A histidine on a surface loop of large ribosomal subunit protein uL24 marked the site considered here, where small nonpolar and polar side chains lay among lysines and arginines. An 83-residue, three-helix minibinder was modelled against this surface. All structures and binding outcomes came from computation, not measurement.

Target sequence: MASRIKKGDQVIVIAGKDKGKQGEIIRIDGHRVVVSNVNIVKRHTKPNPQRGISGGLIDREAPIHVSNIQILNPMTGKGDRVGFKILDDGCKLRIFRSTGEVIGA

Starting binder: HNLSPEERARIGAAFNRIVDRYDAALEPIIDRYEGQEDEELDELLELFPDFASAVNTFEDEGDLEGALRAQNEFIDAFRRFTQ

Computed backbone of the complex, before any changes:
């Protein structure tokens, strides 16, 4: 699962309380991911004036399970699976399985 | 045959209850496998979002057969994994 998705991928939440939201993967931790603007929670944050952090309850994205997301195919506007295309030199490219288009920047 | 908006909503709600049940059932499995690689788990974790997405498509477009097919495929895989 983690090898198919990468930090920076656009994803859509397909189940759970954030169903329908779209965002960019900020971080991947095994079978959990943090997605921008998804699963916002209040966390107690210690003050750190040297970093400009005043502390208190601060909104932050919390992890969600990878089973709640799919990569977003921009051509269809829907979630999709990641496939692979192997080039002549053995390099793998990630592709959208529904359309065959290359994923990424 | 086309479903009325009310029928589609009712059937969609039933599908979503099943999706929510299995989402909850997957949580302790995912936690148990934290830090581990497992090919059967990886397959299961791809089939579940396909099931949930097919239910979303049913709600948008009325594709009952697609939702039922995706549900059956996921549930069969889930049973094999937890057996």
């Amino acid at each position: 699962m983690a090898s198919r998705i990468k930090k920076g991928d656009q994803v859509i939440v397909i189940a759970g309380k954030d169903k329908g939201k779209q965002g960019e993967i900020i971080r991947i931790d095994g079978h959990r991911v943090v997605v921008s603007n998804v699963n916002i929670v209040k966390r107690h944050t210690k003050p750190n004036p040297q970093r400009g952090i005043s502390g208190g309850l601060i909104d932050r994205e919390a992890p969600i399970h990878v089973s709640n997301i799919q990569i977003l195919n921009p051509m269809t506007g829907k979630g999709d699976r990641v496939g692979f295309k192997i080039l002549d030199d053995g390099c793998k490219l990630r592709i959208f399985r529904s359309t065959g288009e290359v994923i990424g920047a | 045959h086309n479903l009325s908006p009310e029928e589609r909503a009712r059937i969609g709600a039933a599908f979503n209850r099943i999706v929510d049940r299995y989402d909850a059932a997957l949580e302790p499995i995912i936690d148990r496998y934290e830090g581990q690689e497992d090919e059967e788990l990886d397959e299961l974790l791809e089939l579940f979002p396909d099931f949930a997405s097919a239910v979303n498509t049913f709600e948008d477009e009325g594709d009952l057969e697609g939702a039922l097919r995706a549900q059956n495929e996921f549930i069969d895989a889930f049973r094999r994994f937890t057996q």

Each mutant was compared with the baseline, the best design up to that point, and every swap was in the binder.

In the first mutant, p.Glu27Leu/p.Asp50Pro, the replaced glutamate on helix 1 had rested against target His65, while the aspartate on helix 2 had formed a hydrogen bond to target Gln70 and a salt bridge to target Arg81. The calculation disfavored the pair, and the binder could not be placed reliably. Proline probably disturbed the helix as well as removing the polar contacts, although neither swap was isolated.

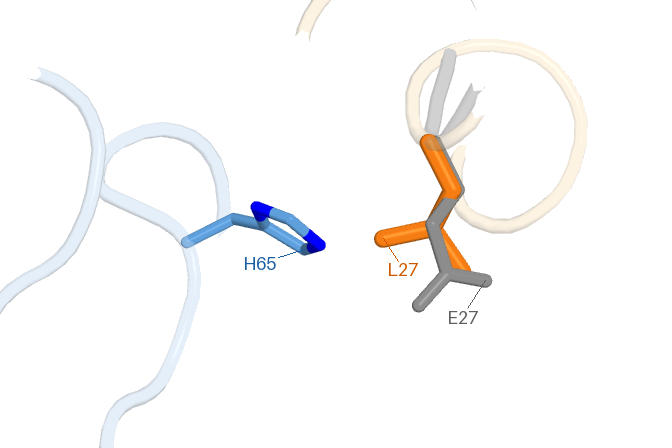
The p.Glu27Leu swap overlaid on the baseline pose near target His65, with the old side chain gray, the new one orange and the target residue blue. Only one of the repeated predictions is pictured each time, with dashes for its possible hydrogen bonds; the text goes by what most predictions agree on, which may be fewer bonds.

Before p.Asp31Glu/p.Phe48Tyr, Asp31 on helix 1 paired with target Arg32, and Phe48 on helix 2 lay against target Ala15 and Ser67. Predicted binding was essentially unchanged, and the baseline stayed. Both new residues kept the same partners, presumably because the negative charge and the aromatic ring were preserved.

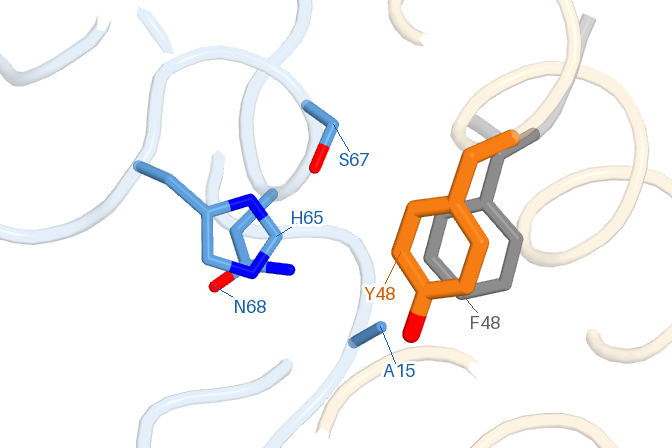
The p.Phe48Tyr swap with target Ala15, His65, Ser67 and Asn68.

The swap p.Leu3Phe altered a loop residue with no lasting target contact. The calculation was indifferent, so leucine remained. The larger phenylalanine likewise found no steady partner.

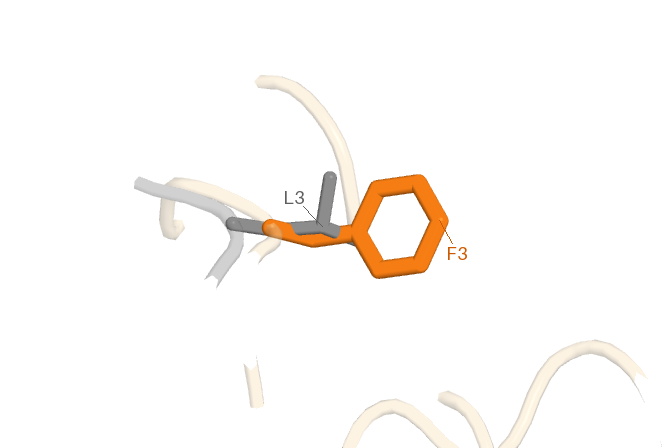
The p.Leu3Phe swap, with no target residue near enough to draw.

With p.Asp31Gln, a neutral amide replaced the carboxylate that had paired with target Arg32. The modelled interaction was about as strong as before, and the swap was not kept. The salt bridge may have been dispensable, but the mutant's position on the target was too uncertain to establish this.

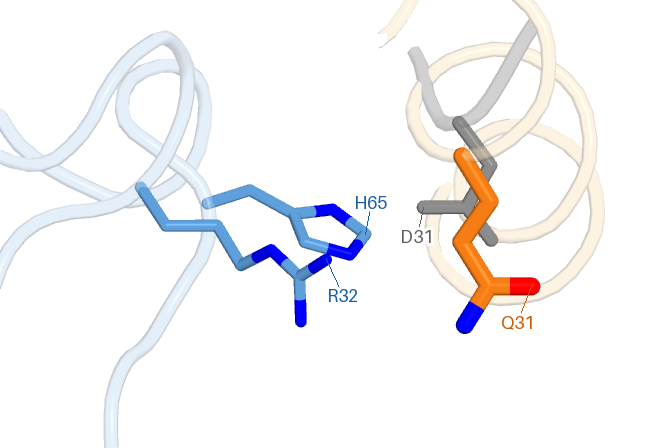
The p.Asp31Gln swap with target Arg32 and His65.

The mutant p.Phe48Val/p.Asn56Ser shortened two helix 2 residues. Phe48 had covered target Ala15 and Ser67, and Asn56 had hydrogen-bonded to target Lys19 and the backbone of target Ile14. The modelled interface deteriorated, with no dependable binding arrangement. Either shorter side chain may have failed to reach its partners.

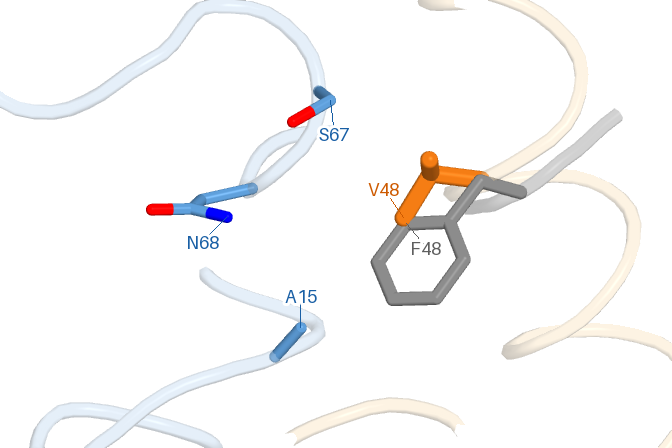
The p.Phe48Val swap with target Ala15, Ser67 and Asn68.

In p.Ile30Gln/p.Phe48Tyr, the ring over target Ala15 and Ser67 changed along with a helix 1 isoleucine that touched target His31 and His65. The combination was predicted to weaken binding, and its docking was uncertain. Since tyrosine had been tolerated earlier, glutamine was the likelier cause, perhaps giving up nonpolar contact without gaining a polar partner.

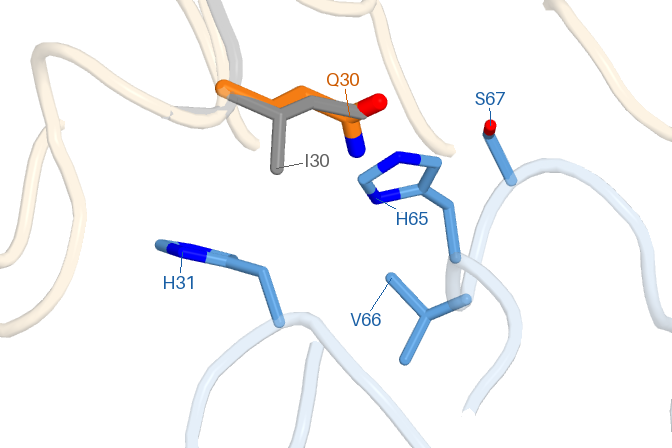
The p.Ile30Gln swap overlaid on the baseline pose, with target His31, His65, Val66 and Ser67.

Next came p.Glu46Leu/p.Asp60Glu, both on helix 2. Glu46 had formed salt bridges with target Arg4 and Arg81, whereas Asp60 had no regular partner. The modelled interface improved, and this mutant became the baseline. Leu46 nestled against target Met1 and Arg4, while Glu60 stayed unengaged. Methionine and the hydrocarbon stem of arginine both offer nonpolar surface, which plausibly suited leucine.

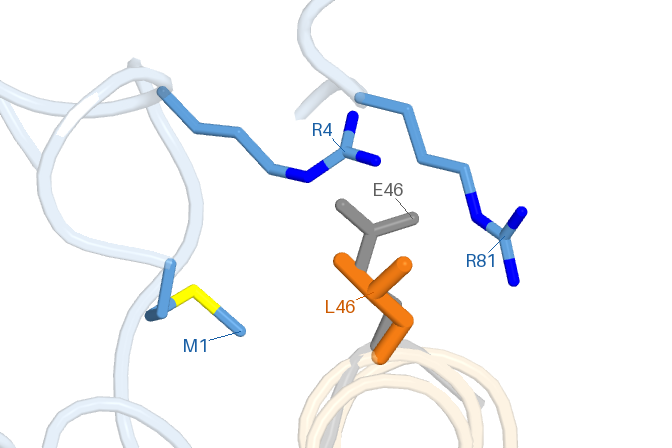
The p.Glu46Leu swap with target Met1, Arg4 and Arg81.

The swap p.Glu34Asp shortened a loop residue that had no persistent hold on the target. Predicted binding stayed level, and glutamate was retained. Asp34 did gain a salt bridge to target Arg32, but exposed ion pairs compete with water and may add little.

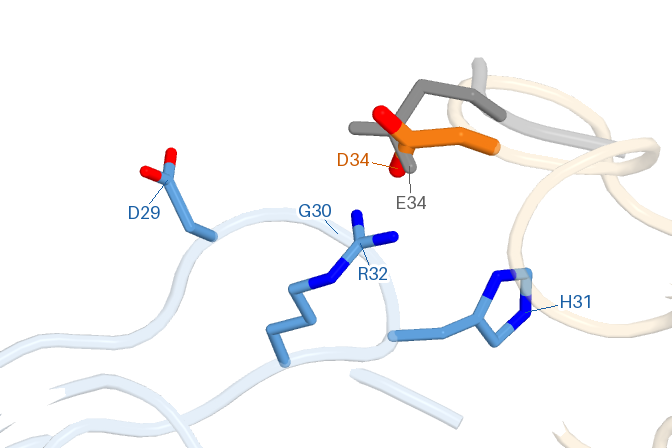
The p.Glu34Asp swap with target Asp29, Gly30, His31 and Arg32.

In p.Ala52Leu, a branched side chain replaced the helix 2 methyl group that sat against target Ile14. The calculation strongly disfavored it, and no trustworthy complex emerged. The helix probably approached the target too closely here to accommodate leucine.

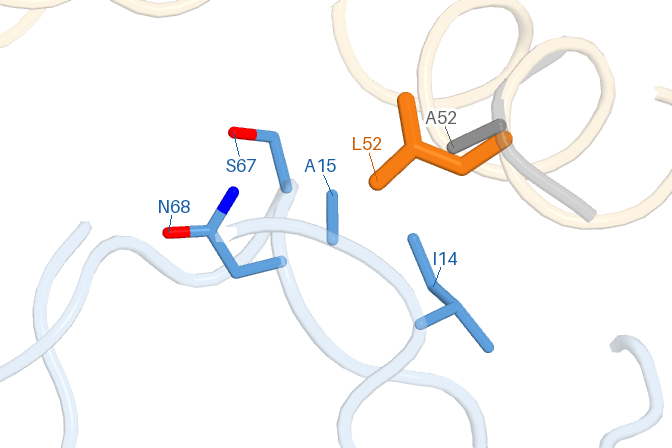
The p.Ala52Leu swap overlaid on the baseline pose, with target Ile14, Ala15, Ser67 and Asn68.

The mutant p.Asp23Asn/p.Asp76Ser removed two negative charges. Asp23 on helix 1 had hydrogen-bonded to target Asn68, and Asp76 on helix 3 had no stable contact. The modelled interaction got stronger, so both swaps entered the baseline. Asn23 kept the hydrogen bond, and Ser76 remained uninvolved. An amide may be less costly to shield from water than a carboxylate, but the contacts did not show which swap mattered.

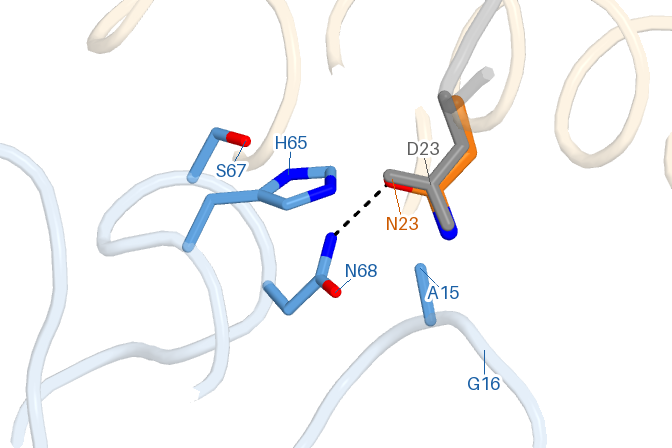
The p.Asp23Asn swap with target Ala15, Gly16, His65, Ser67 and Asn68.

The swap p.Leu46Glu put the original glutamate where leucine had touched target Met1 and Arg4. It was predicted to weaken binding, and leucine stayed. Glu46 touched target Met1 and recovered both arginine salt bridges, yet these evidently did not compensate. This single change isolated position 46 and suggested that nonpolar packing was worth more there than charge pairing.

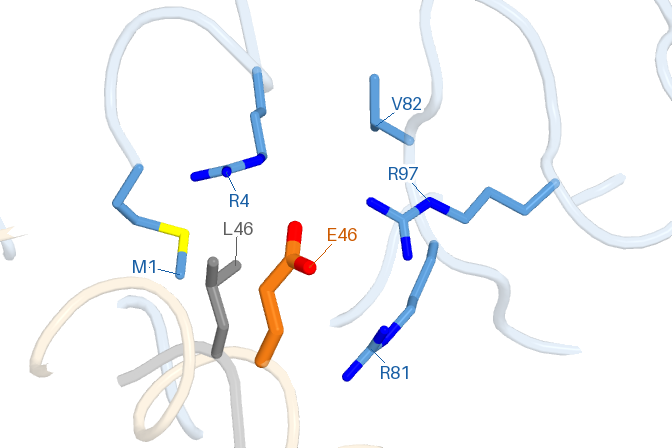
The p.Leu46Glu swap with target Met1, Arg4, Arg81, Val82 and Arg97.

Before p.Glu27Leu/p.Leu45Tyr, Glu27 leaned on target His65, and Leu45 on helix 2 met target His31, Val66 and Ser67. The modelled interface deteriorated sharply. Leu27 still touched His65, but Tyr45 lay against target Met1 and His31, having left Val66 and Ser67. The ring may have fitted poorly in leucine's space, although Leu27, now present in two disfavored mutants, could have contributed.

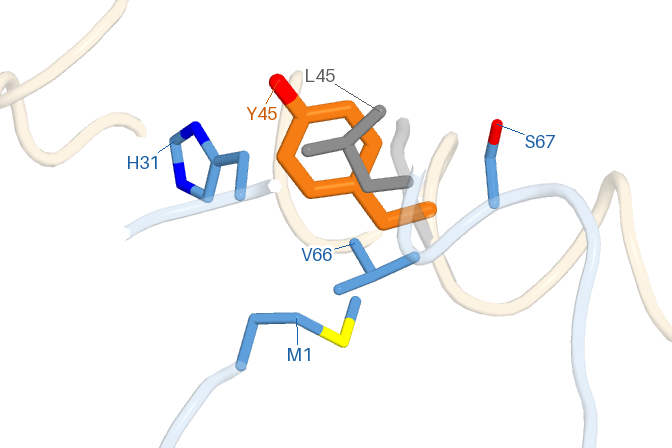
The p.Leu45Tyr swap with target Met1, His31, Val66 and Ser67.

The mutant p.Leu26Ala/p.Asn56Leu changed a helix 1 leucine that grazed target Ser67 and the asparagine bonded to target Lys19. The modelled interaction became much weaker. Ala26 made no steady contact, and Leu56 rested on target Ile14 and Lys19 without the hydrogen bond. Elsewhere, binder Asn23 and Asp31 gained hydrogen bonds to target Ser67 and His65, respectively, while binder Leu45 lost target His31 and binder Pro49 lost target Ser67. The lost bond, or a shift in how the helices sat, could have been responsible.

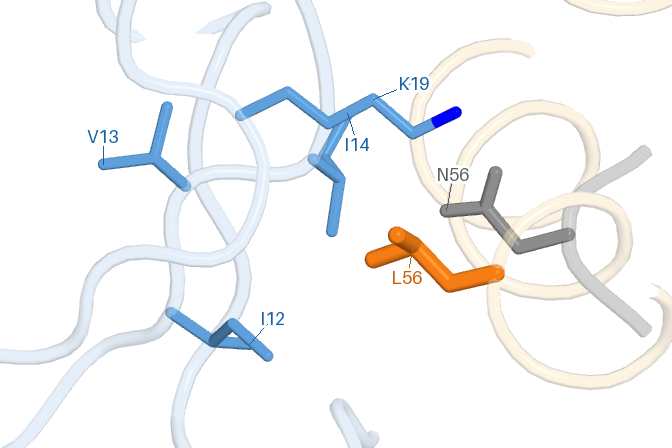
The p.Asn56Leu swap with target Ile12, Val13, Ile14 and Lys19.

With p.Leu46Thr/p.Phe48Gln, polar residues replaced the leucine on target Met1 and Arg4 and the phenylalanine on target Ala15 and Ser67. The calculation heavily disfavored the pair and gave no reliable placement. Helix 2 had probably lost too much nonpolar surface, though each swap's share was unknown.

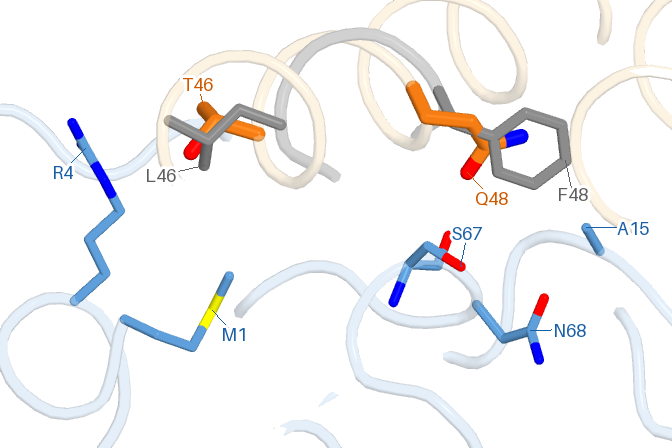
The p.Leu46Thr/p.Phe48Gln swaps with target Met1, Arg4, Ala15, Ser67 and Asn68.

In p.Tyr33Gln/p.Ser53Thr, the helix 1 tyrosine had only brushed target His31, and the helix 2 serine had hydrogen-bonded to target Gln70. Binding was predicted to weaken greatly. Thr53 kept the bond, and Gln33 had no lasting partner, so the contacts did not explain a loss this large.

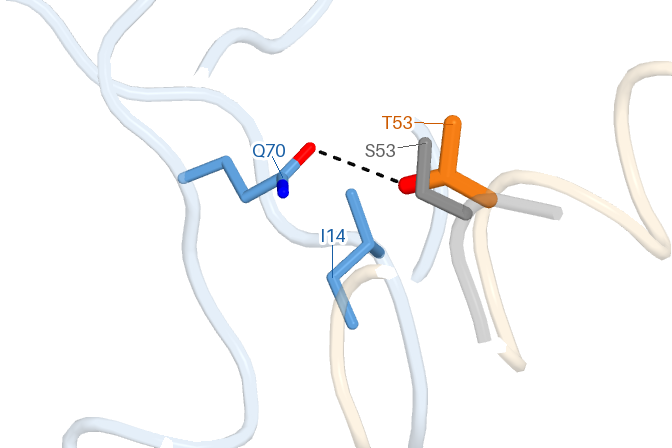
The p.Ser53Thr swap with target Ile14 and Gln70.

The swap p.Ile30Arg placed a long, charged side chain where isoleucine had met target His31 and His65. The modelled interface improved greatly, making this the new baseline. Arg30 lay along His65 and hydrogen-bonded to target Ser67. The backbone of binder Gly35 gained a hydrogen bond to target His31, and binder Leu45 traded His31 for His65, while binder Glu27 and Phe48 let go of His65 and Ser67, respectively. Arginine apparently combined packing with a polar reach that the shorter glutamine had lacked.

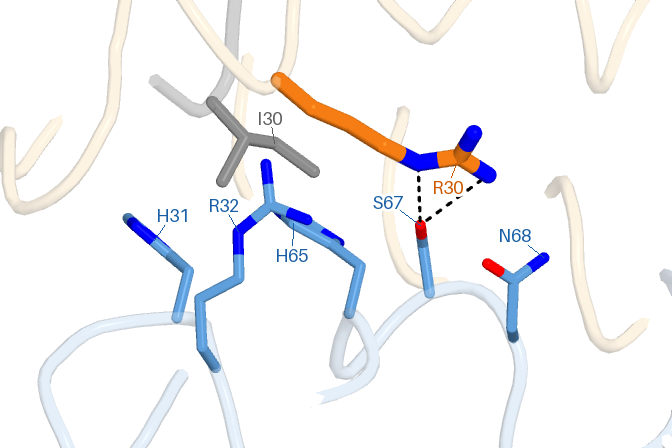
The p.Ile30Arg swap with target His31, Arg32, His65, Ser67 and Asn68.

In this baseline, Glu27 formed a salt bridge with target Arg32, and p.Glu27Asp shortened it by one carbon. The calculation found little difference, so the swap was not adopted. Asp27 had no steady contact, suggesting that this bridge was expendable, perhaps because binder Asp31 and Glu34 also served Arg32.

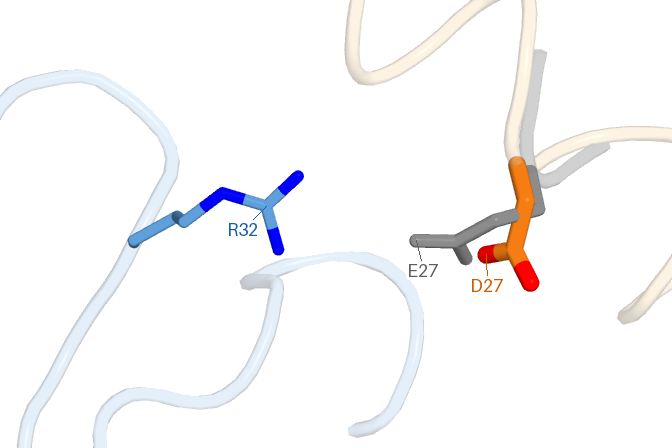
The p.Glu27Asp swap with target Arg32.

The mutant p.Glu27Phe/p.Glu43Lys replaced that same partner of target Arg32 and a helix 2 glutamate that lightly touched target Arg81. The modelled interaction got weaker. Neither new residue held a target contact. Since losing the bridge alone had been tolerated, a less negative surface facing the target's arginines was a plausible cause, though the swaps were not separated.

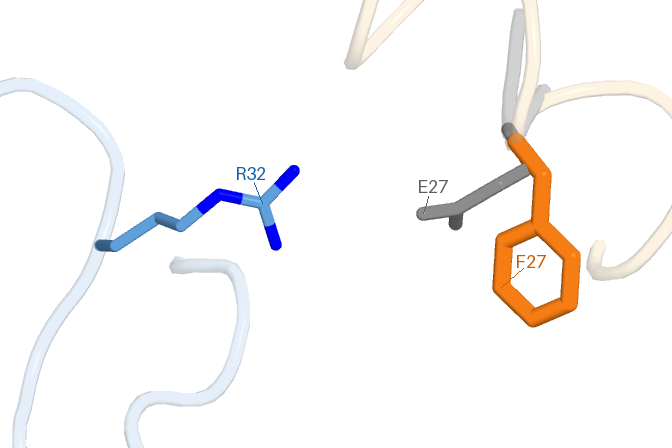
The p.Glu27Phe swap with target Arg32.

The best design overall was therefore p.Asp23Asn/p.Ile30Arg/p.Glu46Leu/p.Asp60Glu/p.Asp76Ser. The calculation strongly favored it over the starting binder, and its interface was predicted with confidence.

Final binder: HNLSPEERARIGAAFNRIVDRYNAALEPIRDRYEGQEDEELDELLLLFPDFASAVNTFEEEGDLEGALRAQNEFISAFRRFTQ

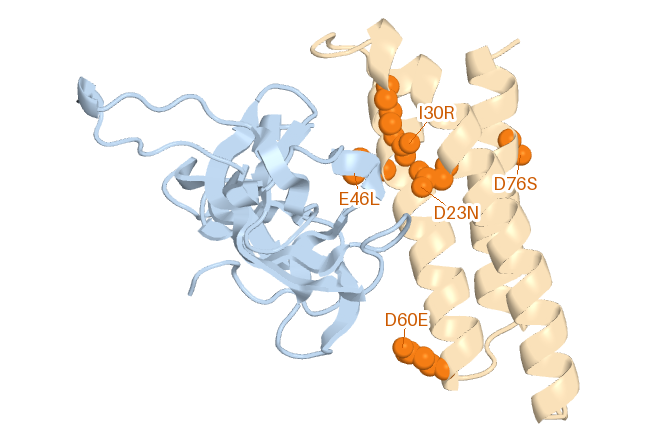
The final complex, with the target pale blue, the binder pale orange and side chains that differ from the start as orange spheres.

The predictions favored, most clearly, arginine at binder position 30, spanning target His65 and Ser67, and leucine at 46, against target Met1, Arg4 and Arg81. Helix 2 supplied further nonpolar contact through leucine at 45, an aromatic ring at 48 over target Ala15, and Pro49 and the small Ala52 against target Ile14. Around these, the preferred design used neutral hydrogen-bonding groups: Asn23 for target Asn68, Ser53 for target Gln70, and Asn16 and Asn56 for target Lys19. Acidic residues faced target Arg32, Lys78 and Arg81, although single bridges to Arg32 seemed to matter little.

The calculations argued directly against leucine's bulk at 52 and glutamate at 46. On the less certain evidence of paired swaps, they also discouraged proline at 50, tyrosine at 45, nonaromatic residues at 48, nonpolar residues at 27, glutamine at 30, replacing Asn56, and changing Tyr33 and Ser53 together.